A tryptophan on a β-strand sat in the middle of the site studied here, with a methionine nearby and helices bearing aspartates alongside. The target was a virulence factor domain-containing protein from Chloroflexota, possibly a single domain of it, and the binder was a nanobody. All structures and binding outcomes were predicted, and none was tested by experiment.

Target sequence: MATIRIMYWKEIPVQIQILDGPNSKSIQLDSRFQEGVDAIAMFDGSAGTDAYIDSWHWGKEQNITTNAETESKNLADQYNKNFPNDFVKRIRDLHRSGTRKPSPGAVDHWLN

Starting nanobody: QVQLVESGGGLVQAGGSLRLSCTASGRTVSDFIIAWFRQAPGKEREFLATVIPNSDYTYYMDSVKGRFTISRDKGKNTVYLQMDSLKPEDTAVYYCTALDLDDDNTYYWGQGTQVTVSS

Folding the sequences together gives this model.
Amino acid sequence: MATIRIMYWKEIPVQIQILDGPNSKSIQLDSRFQEGVDAIAMFDGSAGTDAYIDSWHWGKEQNITTNAETESKNLADQYNKNFPNDFVKRIRDLHRSGTRKPSPGAVDHWLN
Amino acid sequence: QVQLVESGGGLVQAGGSLRLSCTASGRTVSDFIIAWFRQAPGKEREFLATVIPNSDYTYYMDSVKGRFTISRDKGKNTVYLQMDSLKPEDTAVYYCTALDLDDDNTYYWGQGTQVTVSS
């Protein structure tokens, strides 16, 4: 049985990890996600403070009983292709309106 | 759980270079987000740079970007901080940390290594 989980900086996904017994594999999402972390950290004042490092978290773990490599690759492809290209702007807008939720999974519904 | 030991600090002239080492025991450094911090006397601890597990991407604060580089040696269970073009304002005790996301974001800290940059 394998476990899939996503590493987030606040609400921004960065990496997918597959845990299968003692073995782990990681799929780094496209560079635009790490670039987005950098941009939002500058915007919300996390850059240059302990808040930057303190904001890394795992999202919910999902247990996978079938082909975990295929499922994790499909998940990575979904984020890379379908996560909004303007997600940095969307997060800034949410922040300015006071409705931002800077936690894992908060904006995953944008994958629709 | 994990113990971290820093080494490689010392006295260096401005413009010089040092390489700090952070060696882990008990667990592999690849299990953690690894970060470097520094603290000068009378100042708050300053985050410098980090690398996430199994990734080529690193994050550097502007004050050190382009001068400091993180690298890893899995065989020695060690993370390095290569510090180039050192300035007197880089004088501080440097700490390696390991952030364990699996243990409620617990930090493990080394004892620190002193870096002194003279003009």
């Amino acid at each position: 049985m394998a476990t899939i989980r996503i590493m987030y900086w606040k609400e921004i996904p960065v990496q997918i990890q597959i845990l299968d017994g003692p073995n782990s594999k990681s799929i780094q999402l496209d560079s635009r996600f790490q670039e987005g972390v950098d941009a939002i950290a500058m915007f919300d004042g996390s850059a240059g403070t302990d808040a930057y490092i303190d904001s890394w978290h795992w999202g919910k773990e999902q247990n996978i009983t079938t082909n975990a490599e295929t499922e994790s690759k499909n998940l990575a492809d979904q984020y890379n292709k379908n996560f909004p290209n303007d997600f940095v702007k969307r997060i800034r807008d949410l922040h300015r309106s006071g409705t931002r939720k800077p936690s894992p999974g908060a904006v995953d519904h944008w994958l629709n | 759980q994990v113990q971290l030991v820093e080494s490689g600090g010392g006295l260096v002239q401005a413009g010089g270079s040092l390489r700090l080492s952070c060696t882990a025991s008990g667990r592999t450094v690849s299990d953690f987000i690894i970060a470097w911090f520094r603290q000068a006397p009378g100042k708050e601890r300053e985050f410098l740079a980090t690398v996430i597990p199994n990734s080529d991407y690193t994050y550097y604060m502007d004050s050190v970007k382009g001068r400091f580089t993180i690298s890893r040696d899995k065989g020695k269970n060690t993370v390095y901080l290569q510090m180039d073009s050192l300035k007197p304002e880089d004088t501080a005790v440097y700490y390696c940390t390991a952030l364990d996301l699996d243990d409620d974001n617990t930090y493990y800290w080394g004892q620190g290594t002193q870096v002194t940059v003279s003009s």

Residues are numbered sequentially along each chain rather than by an antibody scheme, and belong to the nanobody unless marked as the target's. Each step made replacements in the parent, the best design up to that point.

## Step 1: I52V and L101V

Ile52 in CDR2 and Leu101 in CDR3 both packed against target Met7 and Trp56, and Leu101 also reached target Trp58. In silico, the affinity of the I52V/L101V variant fell far below the parent's, and it was discarded.

No reliable bound arrangement emerged. Valine is shorter than either original residue, so this hydrophobic patch may have been left poorly covered.

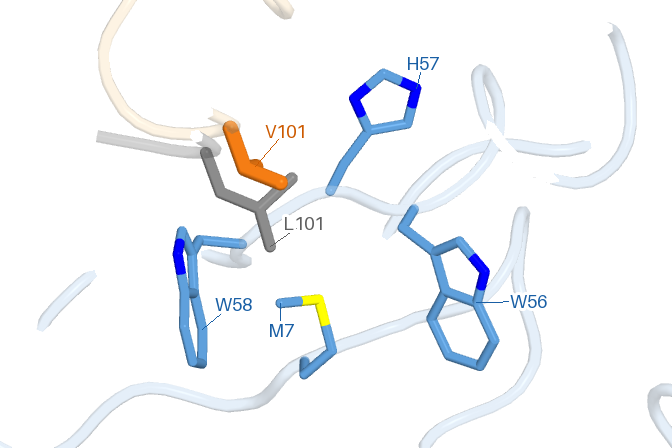
L101V beside target Met7, Trp56, His57 and Trp58, with the old side chain gray, the new one orange and target residues blue. Here and below, any dashes link polar atoms that lie close in one sampled model; some don't hold up in repeat predictions, and the text doesn't count them.

## Step 2: S55T, N105D and Y107T

Ser55 in CDR2 hydrogen-bonded to target Gln28. In CDR3, Asn105 bonded to target His57 and the Trp56 backbone, while Tyr107 lay against target Ile53 and Asp54, bonding to the latter. Versus the parent, S55T/N105D/Y107T was predicted to bind worse and was dropped.

Both threonines merely grazed the target, and Asp105 kept only the histidine bond. Aspartate lacks asparagine's hydrogen-bond donor and brought negative charge near an acidic helix, which may have added to the loss.

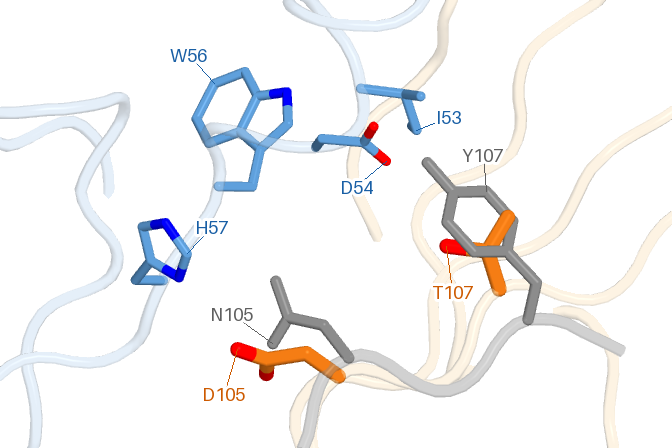
N105D and Y107T with target Ile53, Asp54, Trp56 and His57.

## Step 3: P53G and N54D

In CDR2, Pro53 rested on target Met7 and bonded through its backbone to target Gln15, while Asn54 packed against and bonded to target Ser26. P53G/N54D was predicted to leave the nanobody a poorer binder, so the parent stayed.

Asp54 kept the serine bond, but Gly53 made no lasting contact. Losing the proline ring plausibly removed packing and loosened the loop.

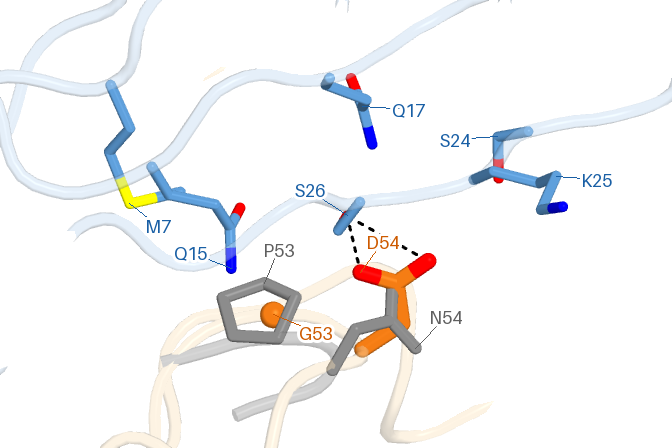
P53G and N54D near target Met7, Gln15 and Ser26.

## Step 4: L101M and Y107R

These CDR3 replacements removed Leu101 from target Met7, Trp56 and Trp58, and Tyr107 from target Ile53 and Asp54. Computed affinity improved with L101M/Y107R, which became the parent.

Met101 kept the leucine's partners and added target His57. Arg107 still packed against target Ile53 and formed salt bridges with target Asp50 and Asp54. A flexible hydrophobic chain among the rings and a positive charge beside the aspartates both made chemical sense, though neither was tested alone.

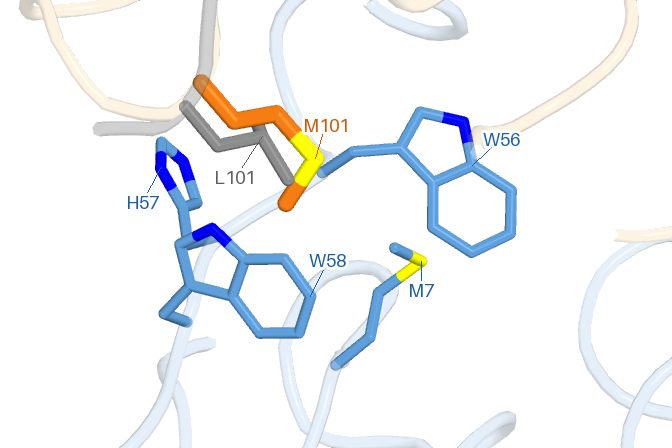
L101M among target Met7, Trp56, His57 and Trp58.

## Step 5: I33V and I52L

Ile33 in CDR1 touched target Trp56, as did Ile52, which also met target Met7. I33V/I52L was predicted to bind about as well as the parent, which was retained.

Val33 and Leu52 kept the same partners, suggesting that these positions tolerated modest changes in hydrophobic shape.

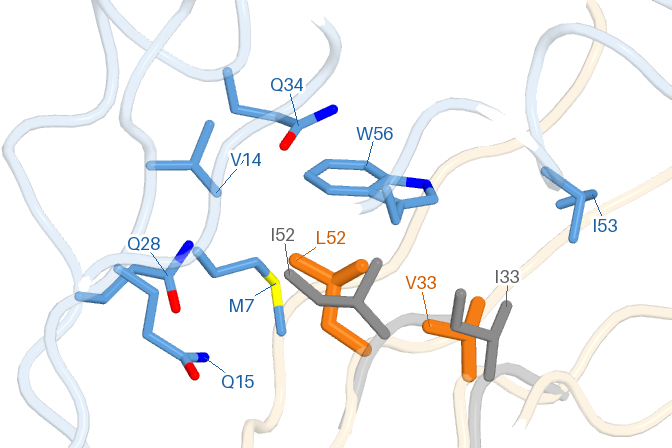
I33V and I52L around target Met7 and Trp56.

## Step 6: Y59V, L99F and N105P

In this parent, Tyr59 in CDR2 lay against target Asp38 and Tyr52, Leu99 in CDR3 touched target Ile53, and Asn105 bonded to the backbone of target Asp54 and Trp56. Y59V/L99F/N105P gave a poorer predicted binder and was set aside.

Phe99 still met the isoleucine, but Val59 lost the aspartate and Pro105 had no stable contact. Proline cannot donate hydrogen bonds, which probably contributed.

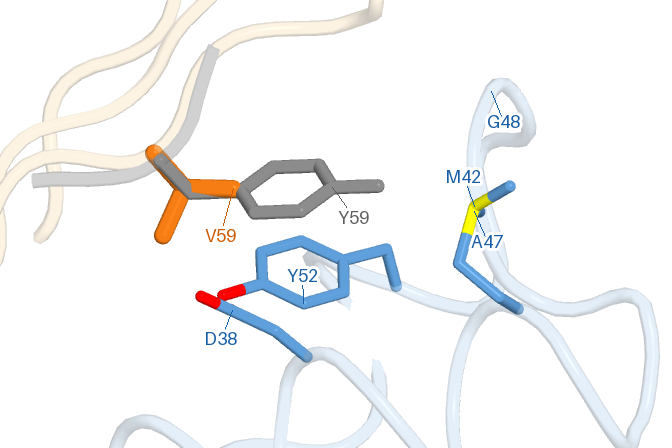
Y59V near target Asp38 and Tyr52.

## Step 7: P53M, Y57L and N105P

Pro53 contacted target Met7 and Gln15, and Asn105 held the target backbone. Tyr57 in CDR2 packed against target Gln34 and bonded to target Asp38. Modelled affinity declined with P53M/Y57L/N105P, and the parent stood.

Neither Met53 nor Pro105 engaged the target consistently, and Leu57 shifted to target Gln28. Like glycine, methionine did not reproduce the contacts of Pro53, hinting that the ring's shape mattered.

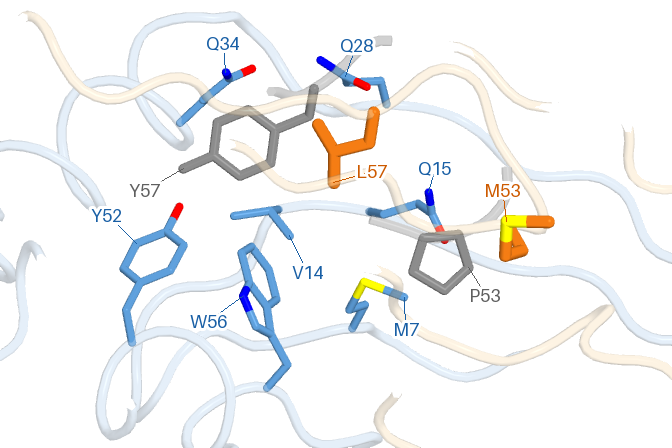
P53M and Y57L near target Met7, Gln15, Gln28 and Gln34.

## Step 8: N54D and Y57D

Asn54 only brushed the target strands around Ser24 and Ser26, while Tyr57 reached target Gln34 and Asp38. Versus the parent, N54D/Y57D was expected to bind worse and was rejected.

Asp54 bonded to target Gln17 and Ser24, and Asp57 to target Gln28, but Arg107 lost its bridge to target Asp50. The new bonds may not have repaid the cost of placing more negative charge against an acidic site.

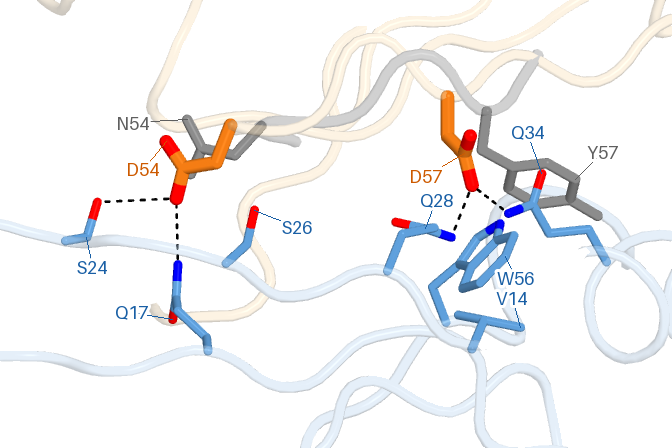
N54D and Y57D with target Gln17, Ser24, Ser26 and Gln28.

## Step 9: I52L, Y59R and N105Y

Ile52 sat on target Met7 and Trp56, Tyr59 on target Asp38 and Tyr52, and Asn105 bonded to the target backbone. I52L/Y59R/N105Y was predicted to make a better binder and became the parent.

Leu52 kept the same partners. Arg59 packed against target Gln34 and formed a salt bridge with target Asp38, while Tyr105 lay on target His57 and bonded to the Trp58 backbone. Since I52L had been part of a neutral pair in step 5, the new charge and ring were the likelier contributors.

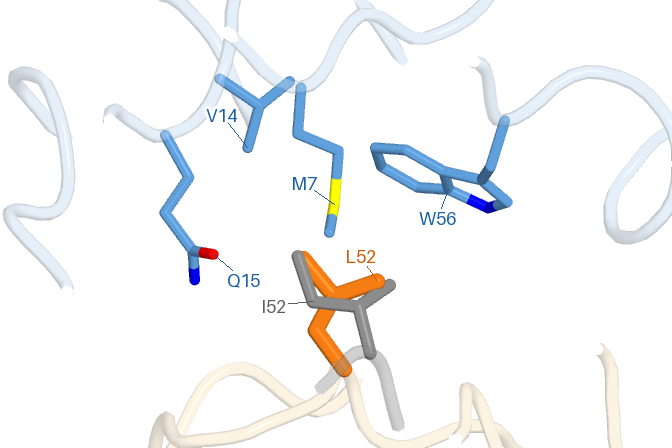
I52L beside target Met7, Val14, Gln15 and Trp56.

## Step 10: Y57K, D102N and Y105D

Tyr57 touched target Gln34, and Tyr105 held target His57 and Trp58. Asp102 in CDR3 formed a salt bridge with target Arg5 and bonded to target Trp58. Computed affinity dropped sharply with Y57K/D102N/Y105D, which was discarded.

Lys57 moved to target Gln28, Asn102 kept only a hydrogen bond to the arginine, and Asp105 lost steady contact. Giving up a charge pair and an aromatic contact together probably undermined CDR3's hold.

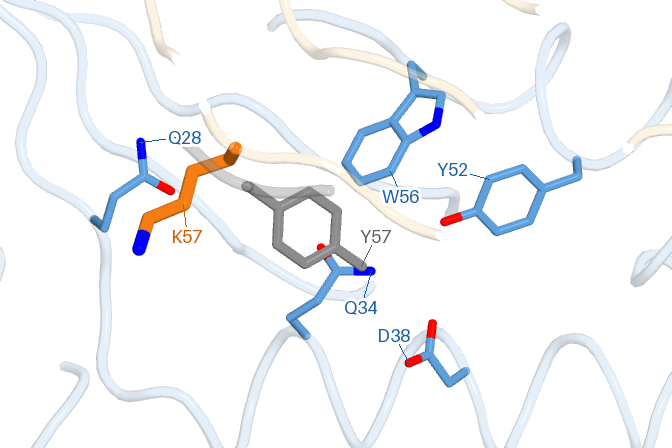
Y57K near target Gln28, Gln34 and Asp38.

## Step 11: Y57S and Y105K

The replacements took Tyr57 off target Gln34, and Tyr105 off target His57 and Trp58. Y57S/Y105K was predicted to bind worse than the parent and was not kept.

Ser57 bonded to target Gln28 and Gln34. Lys105 packed against and bonded to target His57, and also bonded to the backbone of target Asp54 and Trp56. These contacts did not readily explain the decline, although Arg107 did lose its packing against target Ile53.

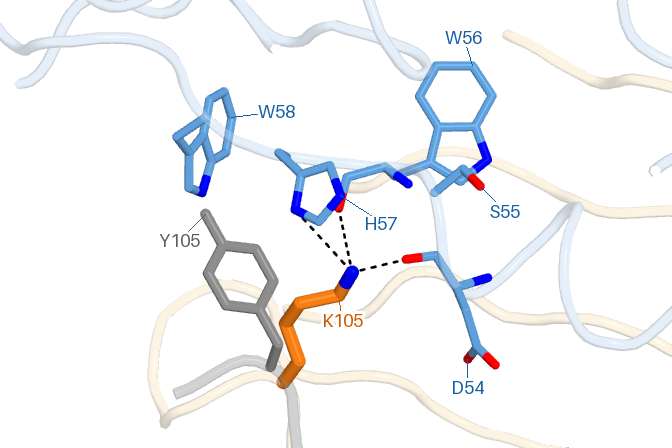
Y105K beside target Asp54, Trp56, His57 and Trp58.

## Step 12: Y57V, R59Y and R107K

Tyr57 and Arg59 both touched target Gln34, with Arg59 bridging to target Asp38. Arg107 packed against target Ile53 and bridged to target Asp54. Y57V/R59Y/R107K left a poorer predicted binder, so the parent remained.

Val57 touched target Gln28 and Gln34. Tyr59 packed well but could not form a salt bridge, while Lys107 kept its bridge and lost the isoleucine. The arginines seemed useful for combining charge with packing.

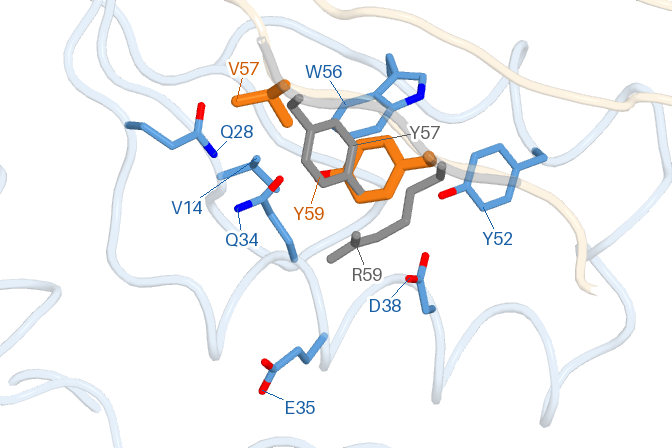
Y57V and R59Y near target Gln28, Gln34, Asp38 and Tyr52.

## Step 13: Y57S and Y105A

Tyr57 again gave up its place on target Gln34, and Tyr105 its place by target His57 and Trp58. In silico, the affinity of Y57S/Y105A fell steeply, and the variant was dropped.

Ser57 scarcely reached target Gln28, and Ala105 made no lasting contact. This design differed from step 11 only at position 105, so the larger loss pointed to alanine, presumably too short to reach the histidine as lysine had.

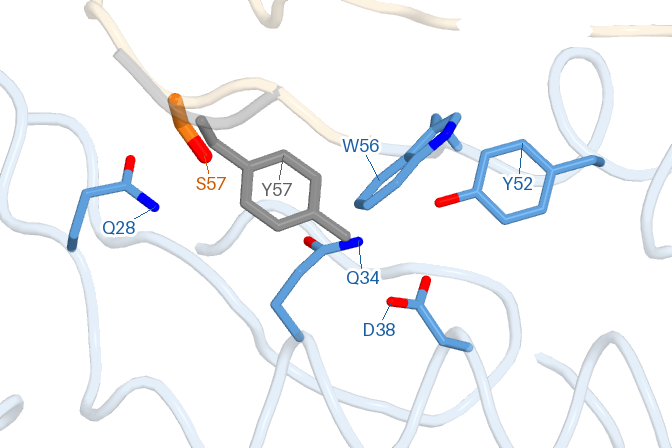
Y57S near target Gln28 and Gln34.

## Step 14: Y57G, R59L and R107K

Tyr57 lay on target Gln34, Arg59 paired with target Asp38, and Arg107 met target Ile53 and Asp54. Versus the parent, Y57G/R59L/R107K was modelled to bind worse and was set aside.

Gly57 hardly contacted the target, Leu59 packed against target Gln34 and Trp56, and Lys107 again kept only its salt bridge. Lys65 took over the pairing with target Asp38, but that apparently did not offset the losses, which included packing around target Ile53.

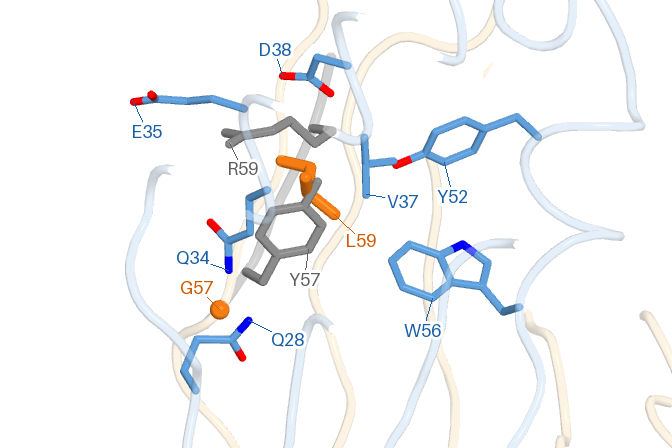
Y57G and R59L near target Gln28, Gln34, Asp38 and Trp56.

## Step 15: M101N and Y105M

Met101 lay among target Met7, Trp56, His57 and Trp58, and Tyr105 shared the last two. M101N/Y105M was predicted to leave a much poorer binder and was rejected.

No dependable complex was obtained. As in step 1, position 101 had been shortened, this time to a polar residue, suggesting that the patch needed a long hydrophobic chain. The loss of Tyr105 may have contributed too.

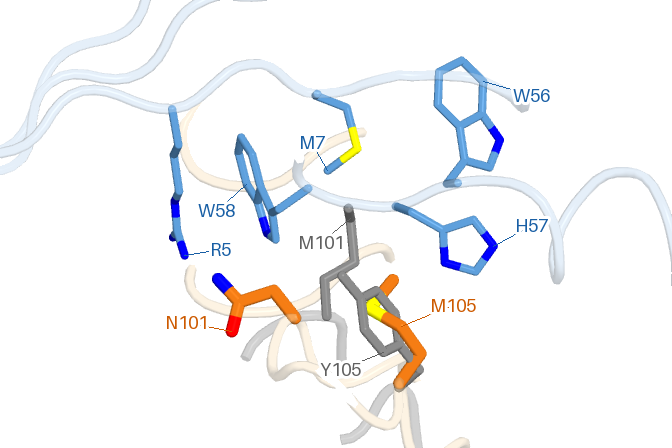
M101N and Y105M with target Arg5, Met7, Trp56, His57 and Trp58.

## Step 16: I33V and Y57N

Ile33 packed against target Trp56, and Tyr57 against target Gln34. Computed affinity improved with I33V/Y57N, and both replacements were carried forward.

Val33 stayed on the tryptophan, and Asn57 settled against target Gln28. Leu52 gained contact with target Gln15, and Pro53 recovered a backbone bond to it that had been lost in step 9. CDR2 may have seated better, but size alone was no explanation, since other small residues at 57 had appeared in poorer variants, always alongside other replacements.

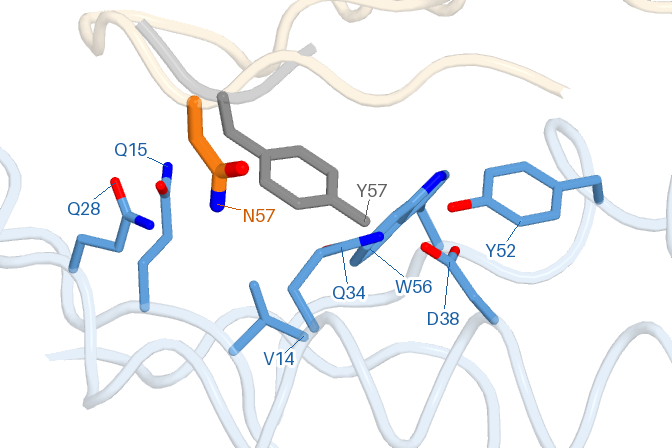
Y57N near target Gln15, Gln28 and Gln34.

## What the predictions favored

The best design came from step 16 and carried I33V, I52L, Y57N, Y59R, L101M, N105Y and Y107R. It had a confidently modelled interface and was predicted to bind far better than the starting nanobody.

Final nanobody: QVQLVESGGGLVQAGGSLRLSCTASGRTVSDFVIAWFRQAPGKEREFLATVLPNSDNTRYMDSVKGRFTISRDKGKNTVYLQMDSLKPEDTAVYYCTALDMDDDYTRYWGQGTQVTVSS

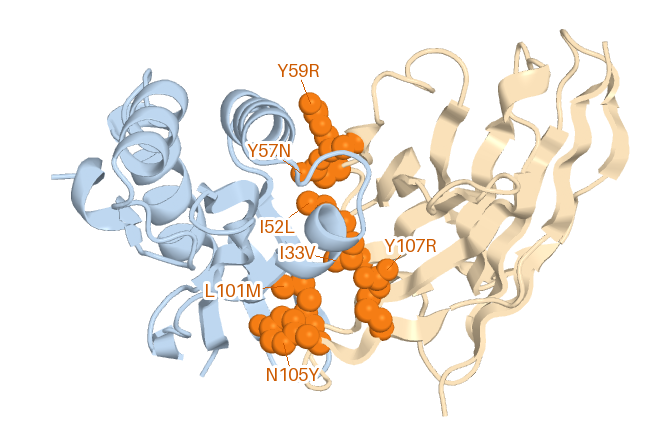
The final complex, with the target pale blue, the nanobody pale orange and the side chains that differ from the start as orange spheres.

The predictions favored hydrophobic cover over target Met7 and Trp56, with a long chain such as methionine at 101, leucine or isoleucine at 52, valine or isoleucine at 33, and proline at 53. Tyrosine at 105 suited target His57 and the Trp58 backbone. Framework residues Phe37 and Phe47, never varied, joined Leu99 around target Ile53.

Around this core, the favored designs matched charges: Arg59 with target Asp38, Arg107 with target Asp54, Arg45 with target Asp50, and Asp102 with target Arg5. Position 57 did not need a ring and accommodated asparagine.

The changes to avoid, judging mostly from combined replacements, were short or polar residues at 101, alanine or proline at 105, loss of Pro53 or of the charge pairs, and extra aspartates at 54, 57 or 105.